The starting design was a 90-residue minibinder that rested its second and third helices against a BspA family leucine-rich repeat surface protein from Lactobacillus kitasatonis.

Target sequence: IPRSILDIYLKALSNAGTKAVDLSGINLSPNVTSLHGLFASMPNLESVNLSGLDISHITDMSDMFLGDGNLESLDLSGLDLSNVTNTSLMFGWAGGKIKSVNLDNTKGVTREILDEYVNAARRTNKTNLDLSHITLASNIT

Starting binder: SREARRELREAVREFRETAREIRRNNQEALDRGDREYLRGQGGEDFIILAAEYTEIRRAYRDVIESDPEGRRLHRLMHRDLKRYYALLNQ

The two are predicted to dock like this:
Amino acid sequence: IPRSILDIYLKALSNAGTKAVDLSGINLSPNVTSLHGLFASMPNLESVNLSGLDISHITDMSDMFLGDGNLESLDLSGLDLSNVTNTSLMFGWAGGKIKSVNLDNTKGVTREILDEYVNAARRTNKTNLDLSHITLASNIT
Amino acid sequence: SREARRELREAVREFRETAREIRRNNQEALDRGDREYLRGQGGEDFIILAAEYTEIRRAYRDVIESDPEGRRLHRLMHRDLKRYYALLNQ
Repeated sequence: IPRSILDIYLKALSNAGTKAVDLSGINLSPNVTSLHGLFASMPNLESVNLSGLDISHITDMSDMFLGDGNLESLDLSGLDLSNVTNTSLMFGWAGGKIKSVNLDNTKGVTREILDEYVNAARRTNKTNLDLSHITLASNIT
Repeated sequence: SREARRELREAVREFRETAREIRRNNQEALDRGDREYLRGQGGEDFIILAAEYTEIRRAYRDVIESDPEGRRLHRLMHRDLKRYYALLNQ
């Protein structure tokens, strides 16, 4: 699927007030290198499933959930984020209700994503965090 | 096209005027210690501004991706958003 088609589809879902989007079964065109703003400004969106997508060539995830104030659940399991270098505003005004971030077998977890994983644990009253199943990006300190 | 570039320029001008006004109002609220304003109206204004940015970006994607002026105008809007977000999180 080319990025332009995916954008048309997601805009239609946003206009319909869609609360849940599942992209786990799609194949991105090989020349798509950016997910910039993919789910931006979807105010009714509560859950997104990206599990298992081949995004190993993606470098830009900036603005991806910008302004999604009702987002509660995010499944990033099985993703390879090792080439992502830009997460600017990825959760800009979007992370306040996130209760679940699935990072099972996710590679290259960036700081912004790790922060939301930790925040989700806090919102569900977890007292201990187990990071042993998460592979972090080399630029996290 | 030339018409699309002209439309983008005008949309960005209007966006930036709005962003400047909102940032000024929120800076004034921060200066007087009004945290309730920042969390309430400030946040609502950010969501609206982000939606306007997103609509402009989607409507003029071809110009933004292919034209140097389009890329510059896009960066100015994104910078305004980043500055406002940083202000709200102080």

Binder F46, I47, Y85 and L88 gathered around target W93, in a hydrophobic patch that included L66 and L89. Binder Y53, T54, R58 and H78 hydrogen-bonded to the target's loops, while binder R57 and R61 lay near target R3. All structures and binding outcomes described here were computed, not measured.

## Candidate 1

Following F46->I and R61->K in helix 2, the binder was predicted to bind less tightly than the starting baseline. F46 had packed against target L66 and W93, and R61 had formed a salt bridge with target D7. Lost aromatic surface may have mattered, but no reliable pose emerged.

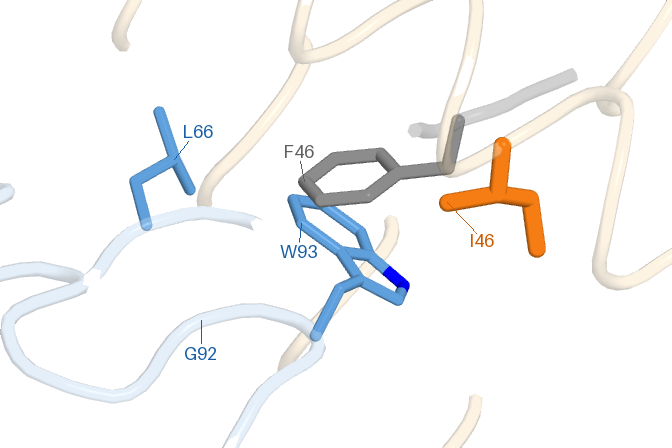
F46->I beside target L66, G92 and W93, with the old side chain gray, the new one orange and target residues blue. In every panel, a dashed line is a polar contact in that particular model; a bond that most other predictions lack is treated as absent in the text.

## Candidate 2

When G43->R and R61->E were made in helix 2, modelled binding was worse. G43 had grazed target W93, where arginine might be crowded, and glutamate could repel R61's former partner, target D7. An uncertain pose left both explanations open.

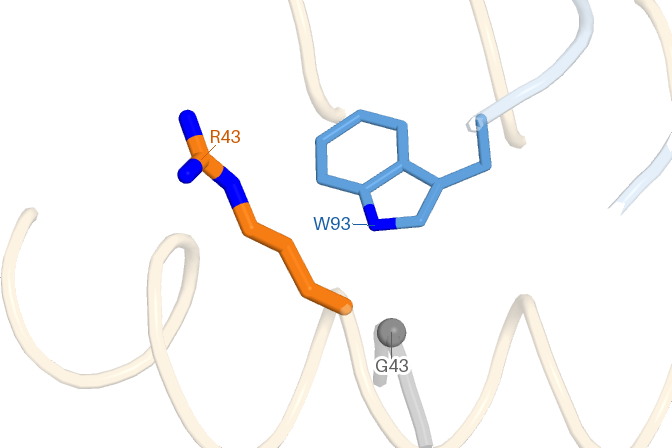
G43->R beside target W93.

## Candidate 3

Carrying G43->R and Y85->E, the design was predicted to be a far weaker binder. Y85, on helix 3, had covered target L89, G92 and W93. Although the candidate could not be placed reliably, a carboxylate seemed ill-suited to that nonpolar surface.

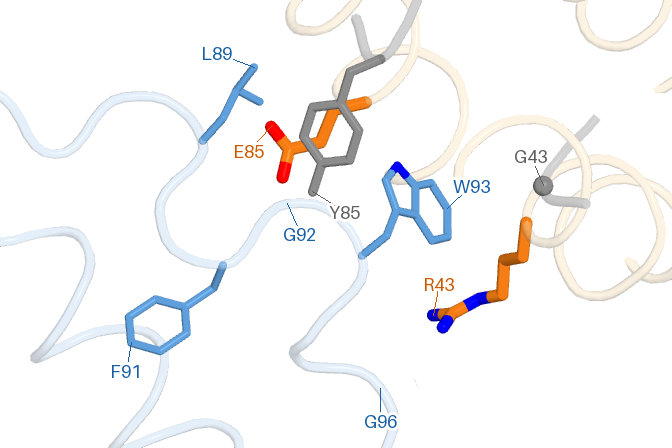
Y85->E and G43->R with target L89, G92 and W93.

## Candidate 4

Given R61->K and L88->F, the binder was expected to bind about as well as the baseline, which was retained. Lysine preserved the salt bridge to target D7, and phenylalanine still met target W93, although binder E55 and R58 each lost a polar interaction. This tolerance of lysine pointed toward F46->I as the liability in candidate 1.

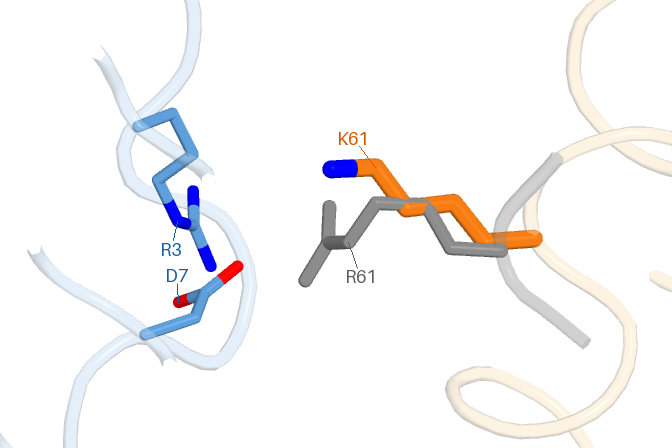
R61->K beside target R3 and D7.

## Candidate 5

On this prediction, R57->Y and R61->L made binding stronger, and the pair became part of the baseline. Tyrosine maintained packing against target H36, while leucine gave up the salt bridge to target D7. Removing both positive charges from helix 2 near target R3 plausibly outweighed that loss.

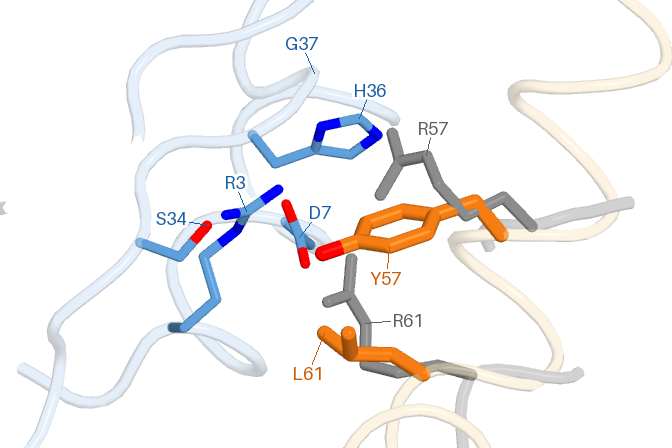
R57->Y and R61->L with target R3, D7 and H36.

## Candidate 6

Following F46->A and I47->V, computed binding was far weaker, and no dependable pose was found. Both original helix 2 residues had contacted target W93, with F46 also reaching target L66. Shortening them together probably stripped away hydrophobic packing.

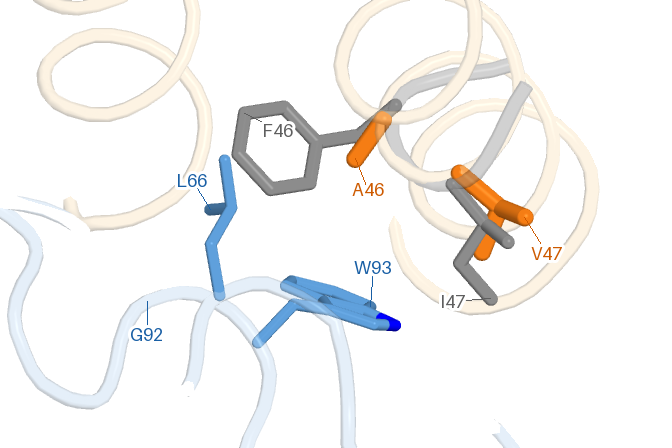
F46->A and I47->V, overlaid on the earlier pose, with target L66, G92 and W93.

## Candidate 7

When I47->R and Y57->R were made, the binder was predicted to bind worse. R47 lost isoleucine's packing on target W93 and only brushed target G67. R57 gained a hydrogen bond to target H36, but this apparently could not offset the lost packing and the hydrogen bonds lost by binder T54 and R58.

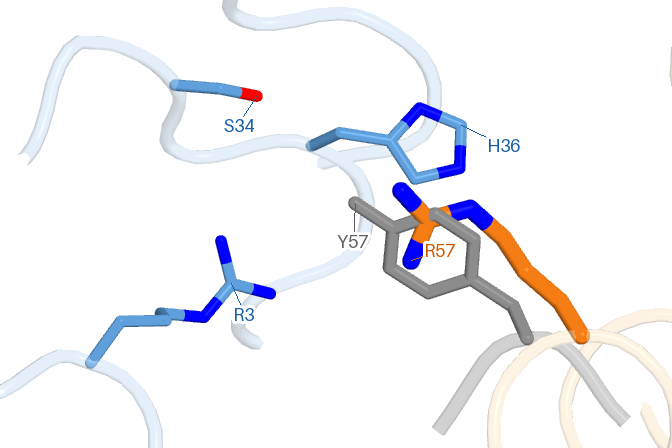
Y57->R beside target R3, S34 and H36.

## Candidate 8

Carrying T54->H and L88->V, the design was a far stronger predicted binder and became the baseline. On helix 2, T54 had hydrogen-bonded to target S41. Histidine instead bonded to target D63 and packed against target A40 and L66, while V88 stayed against target W93. The longer reach of histidine's polar ring offered a likely explanation, although neither replacement was tested alone.

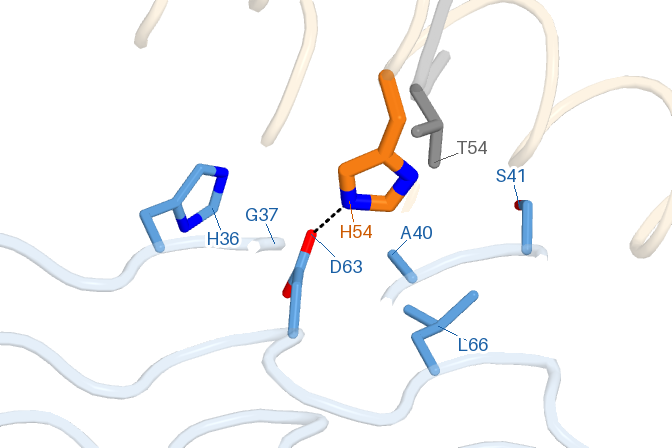
T54->H with target A40, S41, D63 and L66.

## Candidate 9

Given H54->N and L81->F, the binder was expected to bind far worse, and its placement was uncertain. Asparagine may have been unable to reproduce histidine's packing and its bond to target D63. On helix 3, L81 had only skimmed target D63 and L66, but a bulkier ring there could also have interfered.

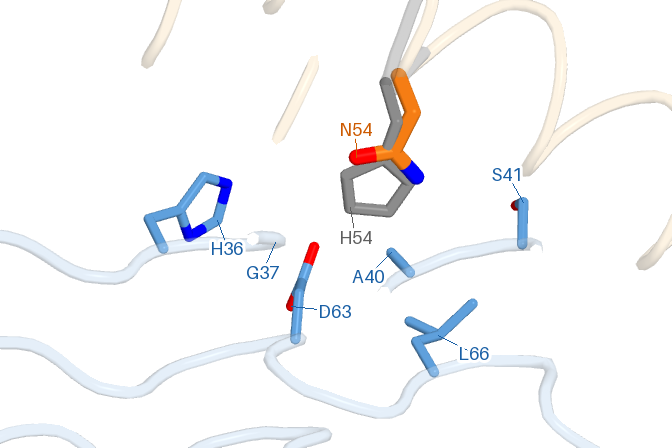
H54->N, overlaid on the earlier pose, with target A40, D63 and L66.

## Candidate 10

In the model, R58->D and V88->I made binding much weaker and left no trustworthy pose. R58 had lain against target D7 and hydrogen-bonded to the backbone of target G37 and A40. Aspartate cannot donate those bonds and might repel D7, making it a likelier cause than the conservative change beside target W93.

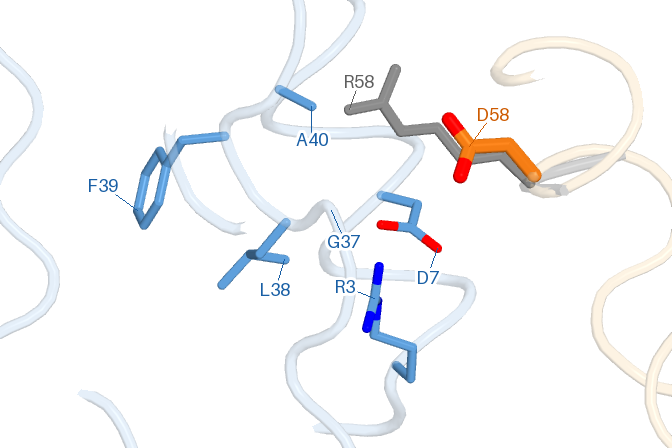
R58->D, overlaid on the earlier pose, with target D7, G37 and A40.

## Candidate 11

Following A51->R and Y57->R in helix 2, the binder was predicted to bind less tightly. R51 packed against target S41, which alanine had scarcely reached. R57 kept contact with target H36 but returned positive charge near target R3. Both candidates restoring R57 had thus fared worse, consistent with a preference for tyrosine, though each carried another replacement.

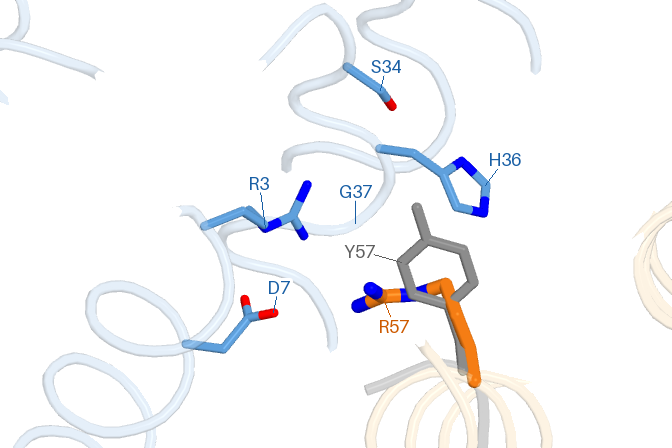
Y57->R with target R3, D7 and H36.

## Candidate 12

When H74->S and V88->L were made in helix 3, modelled binding improved, and both were carried forward. H74 had lightly touched target H36, whereas serine made no persistent contact. The restored leucine met target W93, as valine had, and binder H54 traded packing on target L66 for target H36. These contacts did not clearly explain the gain.

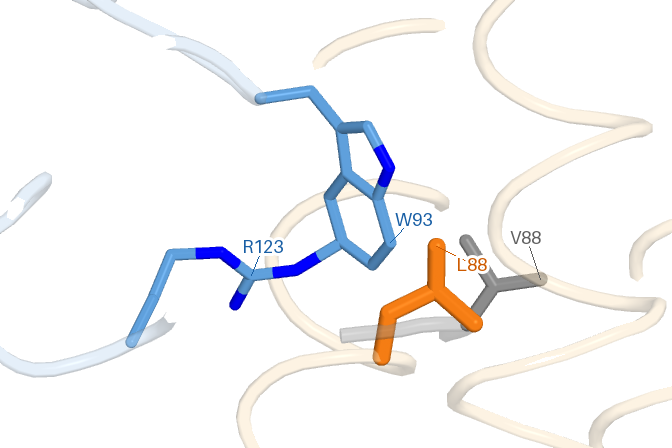
V88->L beside target W93 and R123.

## Candidate 13

Carrying D67->G and Y85->D, the design was computed to be a much weaker binder, with no settled pose. D67 sat in a loop without lasting target contact, whereas Y85 had spanned target L89, G92, W93 and R123. As in candidate 3, exchanging that ring for an acid was the probable, though unisolated, cause.

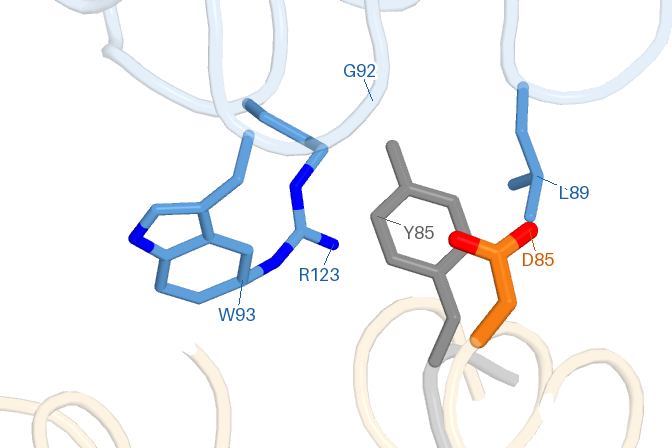
Y85->D, overlaid on the earlier pose, with target L89, G92, W93 and R123.

## Candidate 14

Given A50->G and L81->A, the binder was expected to bind worse. Position 50 remained in marginal contact with target S41 and L66, while position 81 lost its faint contact with target D63 and L66. Such small differences explained little, although glycine may have destabilized helix 2.

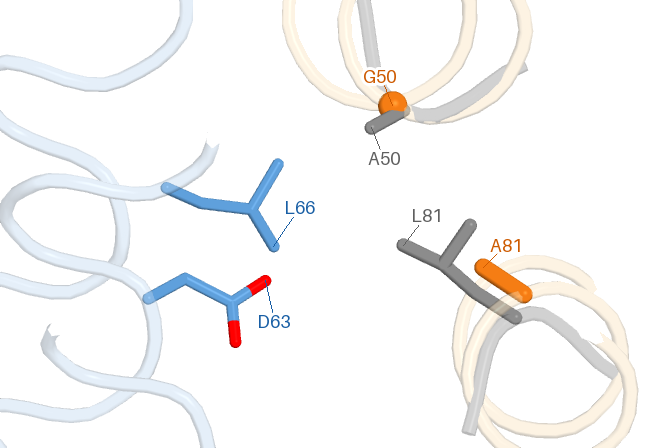
A50->G and L81->A with target D63 and L66.

## Candidate 15

On this prediction, Y53->W and R58->W made binding far weaker. W53 packed across target H36, D63 and L66 but lost tyrosine's hydrogen bond to H36. W58 stayed against target D7 without arginine's bonds to the target backbone. Larger rings on helix 2 apparently could not substitute for these polar interactions.

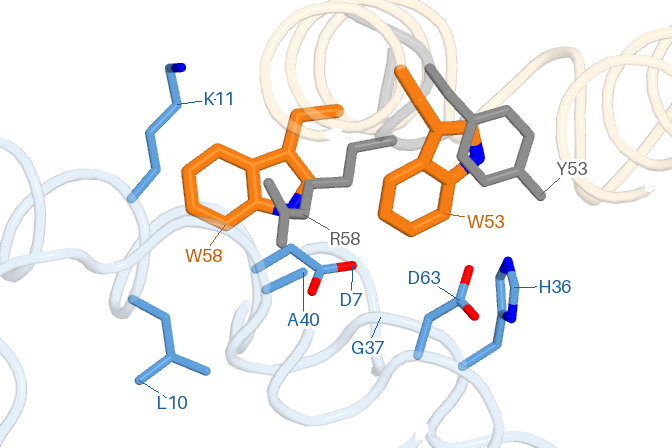
R58->W and Y53->W with target D7, H36, G37, A40 and D63.

## Candidate 16

Following F46->W and K82->Q, the binder was predicted to bind less tightly. W46 kept contact with target L66 and W93 and reached target G92, which binder Y85 ceased to contact. Q82 largely lost lysine's packing against target L89. The larger ring may have displaced Y85, or the shorter glutamine may have loosened the fit of helix 3.

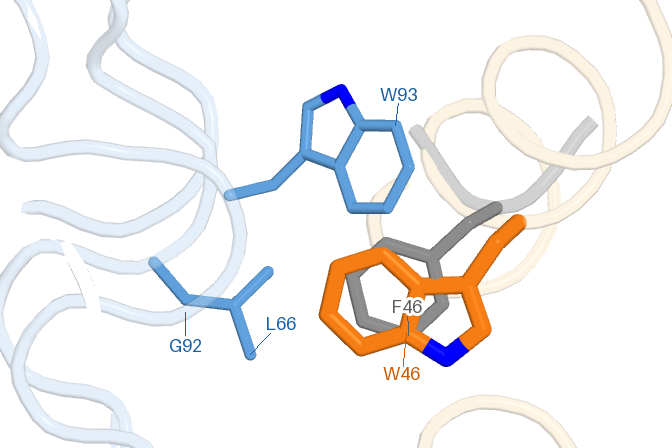
F46->W beside target L66, G92 and W93.

## Final design and target preferences

Candidate 12 was the best design overall. It differed from the start by T54->H, R57->Y, R61->L and H74->S, and had far better predicted binding and a confidently modelled interface.

Final binder: SREARRELREAVREFRETAREIRRNNQEALDRGDREYLRGQGGEDFIILAAEYHEIYRAYLDVIESDPEGRRLSRLMHRDLKRYYALLNQ

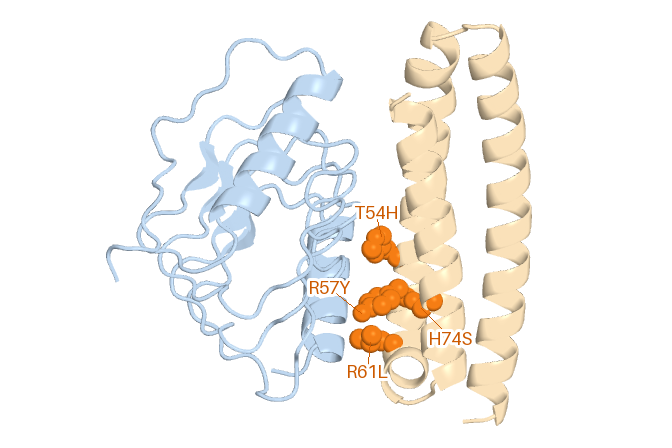
The final complex, with the target pale blue, the binder pale orange and side chains that differ from the start as orange spheres.

The predictions favored hydrophobic coverage of target L66, L89 and W93, supplied by the binder's aromatic F46 and Y85, aliphatic I47 and L88, and the long side chain of K82. At the polar loops they favored hydrogen-bonding side chains: binder Y53 to target H36, binder H54 and H78 to target D63, and binder R58 to the backbone of target G37 and A40. Near target R3, uncharged Y57 and L61 together were preferred over arginines.

Replacements were always paired, so individual effects remained inferences. With that limit, the predictions argued against acids at binder positions 58 and 85, shrinking 46 and 47 or 50 and 81, arginine at 47, and trading the hydrogen bonds of 53 and 58 for bulk.